# Fitting a helical binder to Immunity protein 22

How does a small protein grip a surface where charged groups lie among aromatic rings? Covering a ring can be favorable, but covering a charge strips away water that a polar partner must replace. This site on Immunity protein 22, from Micromonosporaceae, poses that problem to an 88-residue minibinder. All structures and changes in binding described here are computed, not measured.

The target, possibly one domain of the protein: MSYDLAVWEGDPPSDDEAAGETYDALYHRYFENEAQPPTPRILAYVDAVSTRWPDLYGHEAQLFPLSNGLIDEASGPMVYFTMPFNRADEVSAAAAQLAADHGLVCYDPRWAHARPAAGHEH

The starting binder: VQEALGIALRRLFRKLVRKANYEGAKAVARRAAAELDDLNAPYFFDDVLFILEQWIRRQEKVGKVEGAIKGYRAVLAEYERDKARRAQ

A model of the two together, with the target as the first chain:
Amino acid sequence: MSYDLAVWEGDPPSDDEAAGETYDALYHRYFENEAQPPTPRILAYVDAVSTRWPDLYGHEAQLFPLSNGLIDEASGPMVYFTMPFNRADEVSAAAAQLAADHGLVCYDPRWAHARPAAGHEH
Amino acid sequence: VQEALGIALRRLFRKLVRKANYEGAKAVARRAAAELDDLNAPYFFDDVLFILEQWIRRQEKVGKVEGAIKGYRAVLAEYERDKARRAQ
């Protein structure tokens, strides 16, 4: 079992349904079409995540020429990344907090909910 | 190491699916079964089947779903074979 997070630059969604609609549109535009250069805010986030977990996303995860690390998962205003389920609680919580710290929306596409929900909705 | 290899193979898989190259995607799945250990292979397969589920929904909307379903079934068959082999 794996766990995924989608992180994107945009306004916070009003609820999980709105988050899901935005996710579908961005995933289609940027991951099911030609990739686009990541935005500066997404690049900063990718760098923070790559520095935090170098073995999963950073320099230790680079398998040249197969992989340049997490940057390969970023396109335009969005990055989409997976994590092993046995590390998912730790990694997803910290990655969601990093997304909030960078002013980014964080969404769990497998469970169809925004993360973190705390501090934004009642 | 193994976690990074799994993530990289998933990345390659997604690129091939985006191009409707299901034969290439199946080959990547077969490579993952051969190269990933017992911990990381299930993560890979679960992830790429989810990628195909999302892609199938998109292809259904544009009337190109038959190739995507065939690709999904082929990757699922690779996963079932891999699970059976590792359970021995």

Each variant is made from the current lead and compared with it. Residues belong to the binder unless marked as the target's.

## The middle of helices 1 and 3

What does D47S do on helix 3?

Prediction: binding is improved, and this variant becomes the current lead. D47 hydrogen-bonds to target T82 and forms a salt bridge with target R110, but sits near the negative target D4. Serine only grazes these residues, so relief from repulsion probably outweighs the lost bonds.

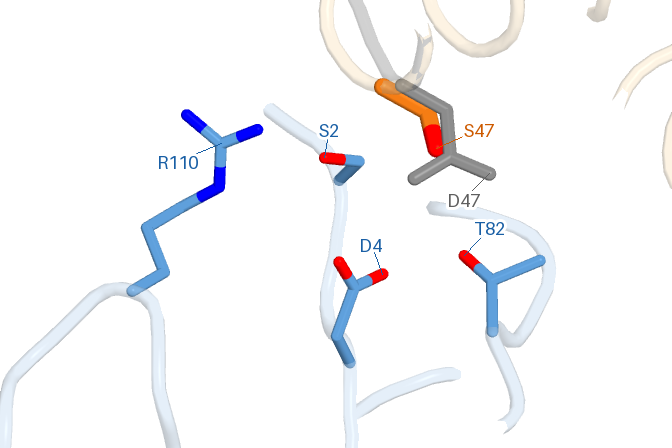
D47S, with the old side chain gray, the new one orange, and target S2, D4, T82 and R110 blue. These views use one predicted model apiece and draw its polar contacts as dashes; the text follows the consensus of the predictions, so the two can differ.

How does R14A fare on helix 1?

Prediction: binding is greatly reduced, and the binder cannot be placed reliably. R14 pairs with target E73 and lies against target F31 and Y80. Alanine has neither the charge nor the reach for that role.

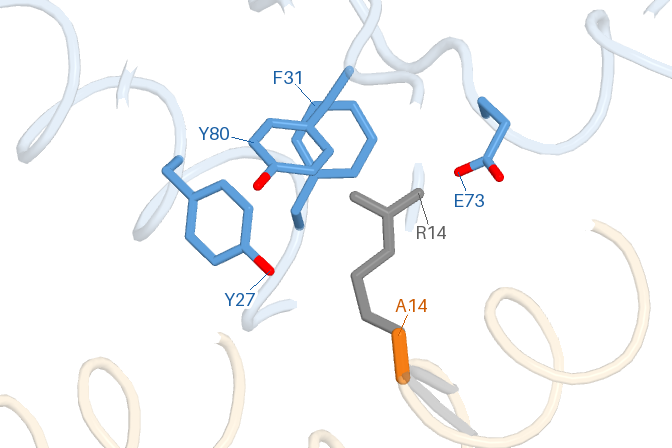
R14A laid onto the earlier pose, beside target Y27, F31, E73 and Y80.

What follows from F50I on helix 3?

Prediction: binding is sharply reduced, with no dependable bound arrangement. The F50 ring rests on target P109 and R110. Isoleucine is also nonpolar, but its short, branched shape may suit that surface poorly.

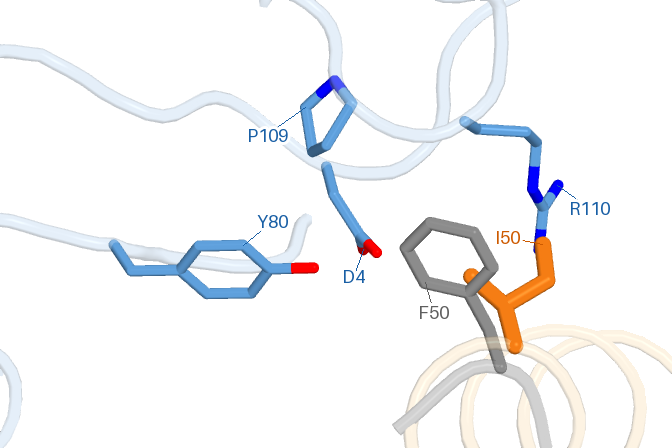
F50I with target D4, Y80, P109 and R110.

## Along helix 1

What happens when E3D shortens an acid near the start of the helix?

Prediction: binding is essentially unchanged, and E3 stays. Both acids touch target L56 and P84. Aspartate gives up a salt bridge to target R87 but escapes the like charge of target D55, effects that may cancel.

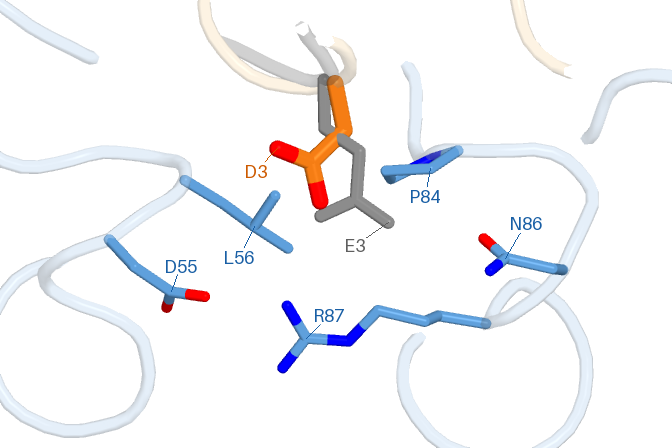
E3D among target D55, L56, P84, N86 and R87.

And A8R, a little farther along?

Prediction: binding is reduced. Alanine sits against target L66, whereas arginine meets target F64. Nearby, A4 loses target A61, and R10 switches from target E73 to target D4. The bulkier residue may disturb how the helix sits.

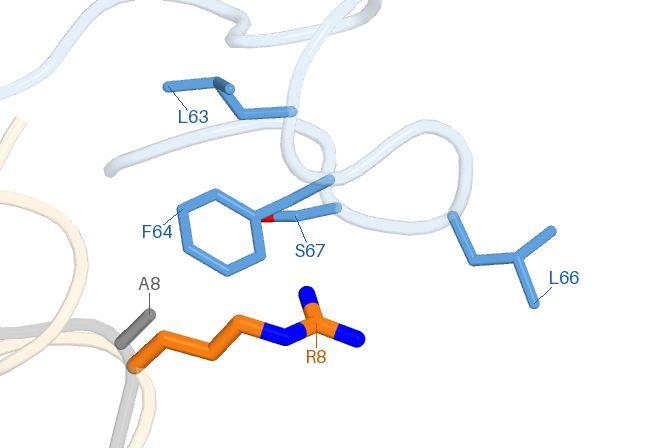
A8R beside target L63, F64, L66 and S67.

What comes of R10K/R18D, which exchanges one base and reverses a charge?

Prediction: binding is improved, and both substitutions join the current lead. The binder shifts its pose. R10 pairs with target E73, whereas K10 pairs with target D4 and hydrogen-bonds to target T82. Position 18 trades a hydrogen bond to the backbone of target N33 for one to target Y27, despite the nearby negative target E32. Neither substitution can be credited alone.

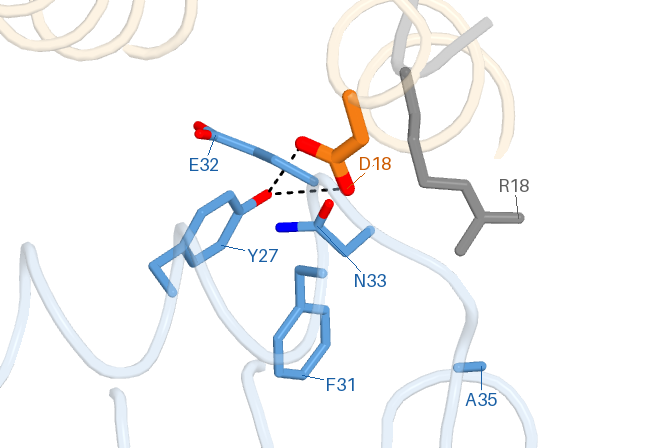
R18D with target Y27, F31, E32 and N33.

## Packing across both helices

How does the binder respond to L5Y/F50Y, a tyrosine on each contacting helix?

Prediction: binding is greatly reduced, and no trustworthy complex emerges. In the current lead, L5 touches target F64, and F50 covers target P109 and R110. Added bulk or a poorly accommodated hydroxyl could be responsible at either site.

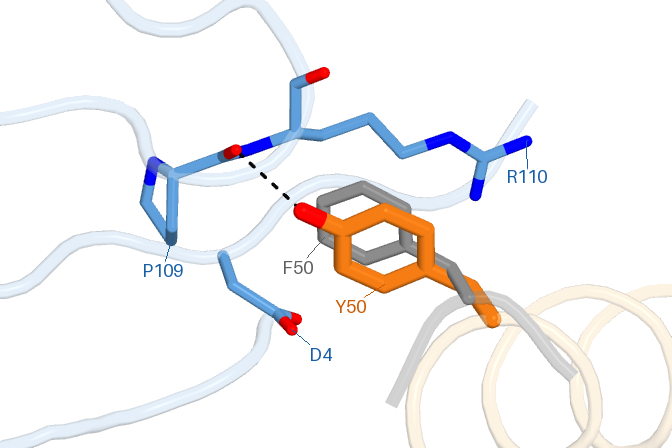
F50Y near target D4, P109 and R110.

What about I7V/R14F, both on helix 1?

Prediction: binding is strongly reduced, leaving the pose uncertain. I7 contacts target T82 and P84, while R14 hydrogen-bonds to target Y27 and pairs with target E73. Phenylalanine can make neither polar bond. That explanation agrees with R14A, although the smaller valine may contribute.

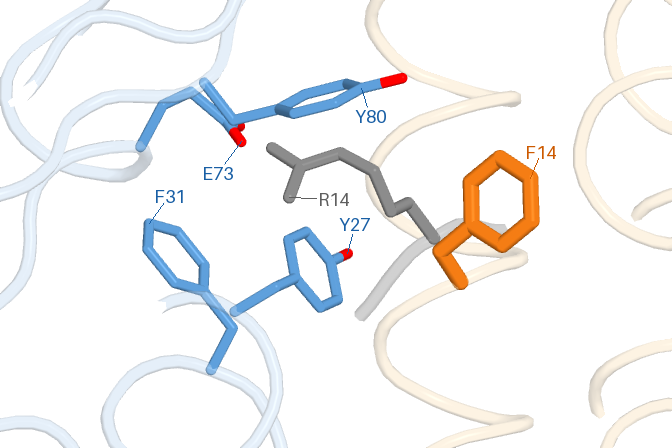
R14F overlaid on the earlier pose, with target Y27, F31, E73 and Y80.

## Along helix 3

What is the effect of Y43I, early in this helix?

Prediction: binding is reduced. Tyrosine lies against target M1 and F85; isoleucine keeps the latter but exchanges the methionine for target S2. A broad ring may cover this patch better than a branched chain.

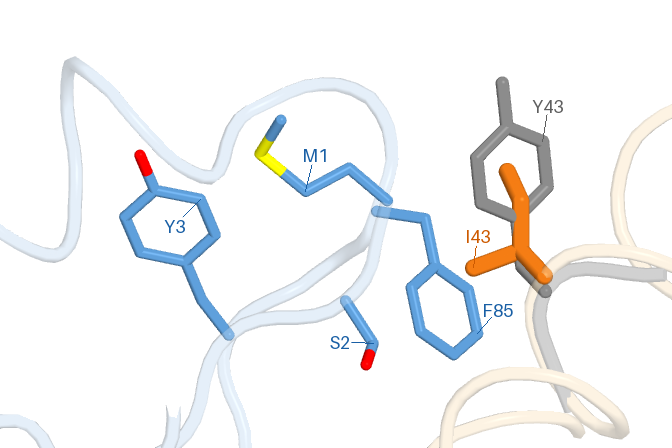
Y43I beside target M1, S2, Y3 and F85.

Where does changing two rings, Y43F/F50H, leave the design?

Prediction: the pair reduces binding. F43 keeps target F85 but loses target M1, and H50 keeps target R110 but loses target P109. R57 also loses its salt bridge to target D24. Thinner packing is a plausible cause, though the two effects cannot be separated.

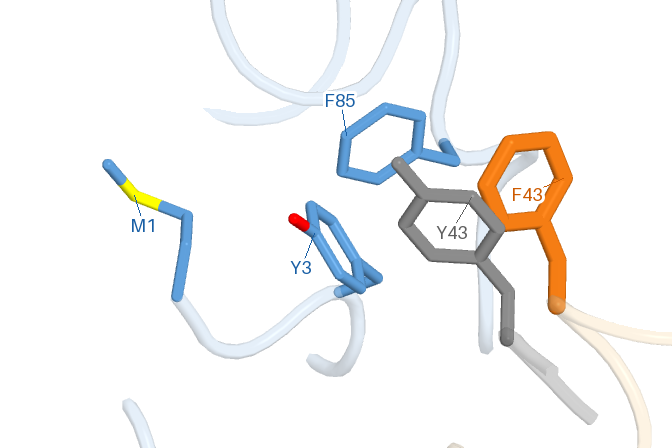
Y43F with target M1, Y3 and F85.

What does Q59M do at the edge of the interface?

Prediction: binding is reduced. Glutamine only brushes target E32, and methionine finds no lasting partner on the target. The contacts do not explain this result.

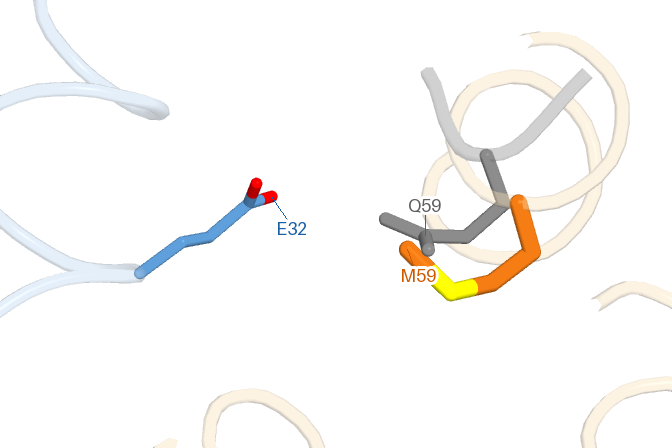
Q59M near target E32.

And W55H, one turn earlier?

Prediction: binding is greatly improved, and H55 enters the current lead. Tryptophan simply leans on target E32, whereas histidine hydrogen-bonds to it. R58 also gains a salt bridge to target D24, and V62 reaches target H28. The smaller, more polar ring probably suits the acid and lets its neighbors settle closer.

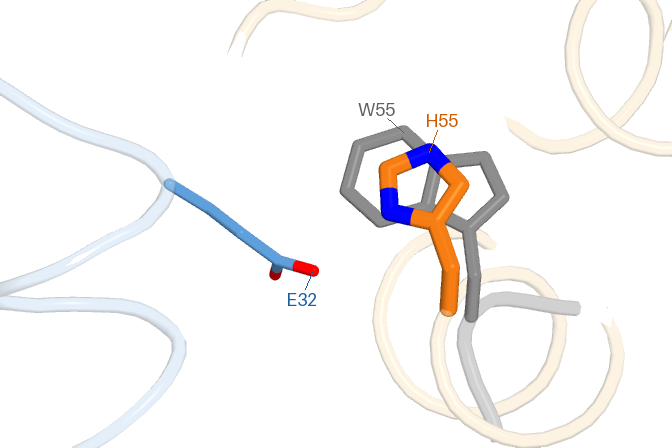
W55H beside target E32.

## The target's helix around Y27 and its flanking loops

How does D18L, on binder helix 1, compare?

Prediction: binding is greatly reduced. Leucine still touches target Y27 and F31 and removes the repulsion with target E32, but it cannot hydrogen-bond to the tyrosine. K15 also loses its bonds to target E73 and the backbone of target D72. These polar links appear to matter more than added nonpolar surface.

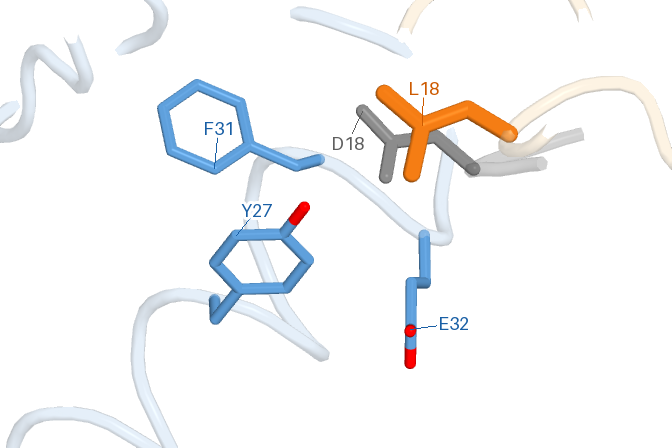
D18L with target Y27, F31 and E32.

What happens when R58D reverses a charge on helix 3?

Prediction: binding is sharply reduced. R58 stretches across target Y27 and H28 and forms salt bridges with target D24 and E32. Aspartate puts a negative charge near both acids, presumably turning attraction into repulsion. H55 and R57 lose their bonds to those acids too.

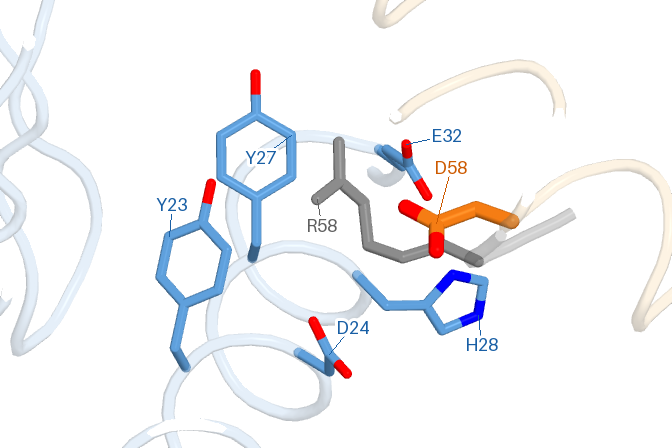
R58D among target Y23, D24, Y27, H28 and E32.

What results from A8Y/F50E, adding a ring to helix 1 and removing one from helix 3?

Prediction: binding is about unchanged, and neither substitution is kept. Position 8 moves from target L63 and F64 to target L66. E50 loses target P109 but adds a salt bridge to target R110. Charge pairing may stand in for ring packing, although Y8 could also be compensating.

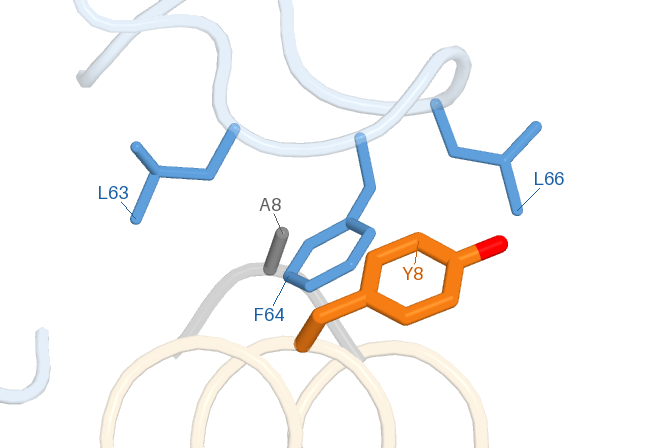
A8Y beside target L63, F64 and L66.

How does R58Y fare, with a neutral ring on helix 3?

Prediction: binding is greatly reduced. Tyrosine still contacts target H28 and E32, but the arginine's salt bridges disappear, as does the one between R57 and target D24. Together with R58D, this suggests that avoiding repulsion is not enough and that positive charge matters.

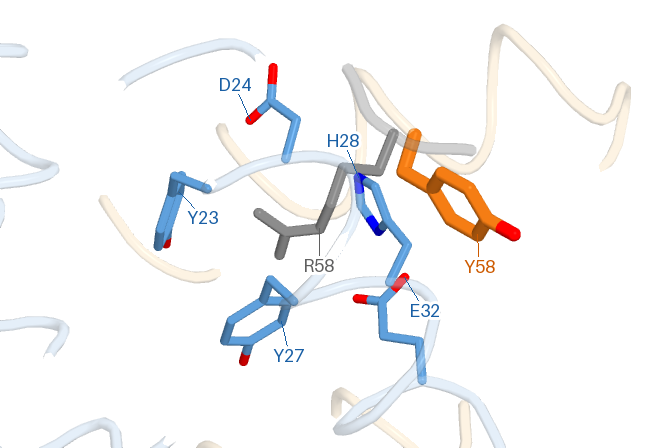
R58Y with target Y23, D24, Y27, H28 and E32.

What if D18N turns the helix 1 acid into an amide?

Prediction: binding is effectively unchanged, so D18 remains. Asparagine preserves the hydrogen bond to target Y27 and the contact with target F31. Read alongside D18L, this points to hydrogen bonding, more than negative charge, as the useful feature.

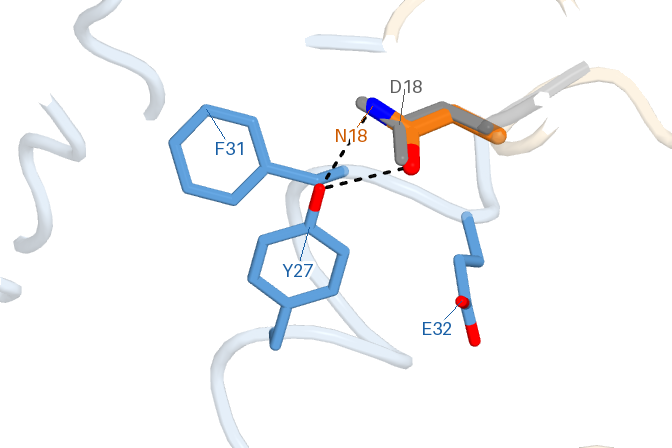
D18N near target Y27, F31 and E32.

## The whole interface

The best design overall carries R10K/R18D/D47S/W55H, and its predicted binding is greatly improved over the start.

Its sequence: VQEALGIALKRLFRKLVDKANYEGAKAVARRAAAELDDLNAPYFFDSVLFILEQHIRRQEKVGKVEGAIKGYRAVLAEYERDKARRAQ

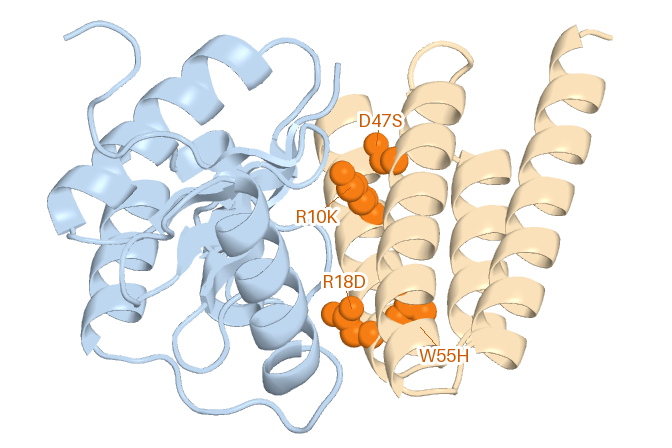
The final complex, with the target pale blue, the binder pale orange, and side chains that differ from the start as orange spheres.

What, then, does this target want? The predictions favor long, positive side chains facing its acids: R14 at target E73, and R58 between target D24 and E32. K10 at target D4 fits that pattern, though it is tested only in a pair. They also favor compact hydrogen-bonding residues, with histidine at 55 for target E32 and aspartate or asparagine at 18 for target Y27. At 47, near target D4, small, neutral serine is preferred to aspartate.

For packing, the predictions favor tyrosine at 43 against target M1 and F85, and phenylalanine at 50 against target P109 and R110. Glutamate may be an alternative at 50, but is seen only with A8Y. They argue against removing the positive charge at 14 or 58, and against isoleucine at 43 or 50, leucine at 18, arginine at 8, methionine at 59 and bulky tryptophan at 55.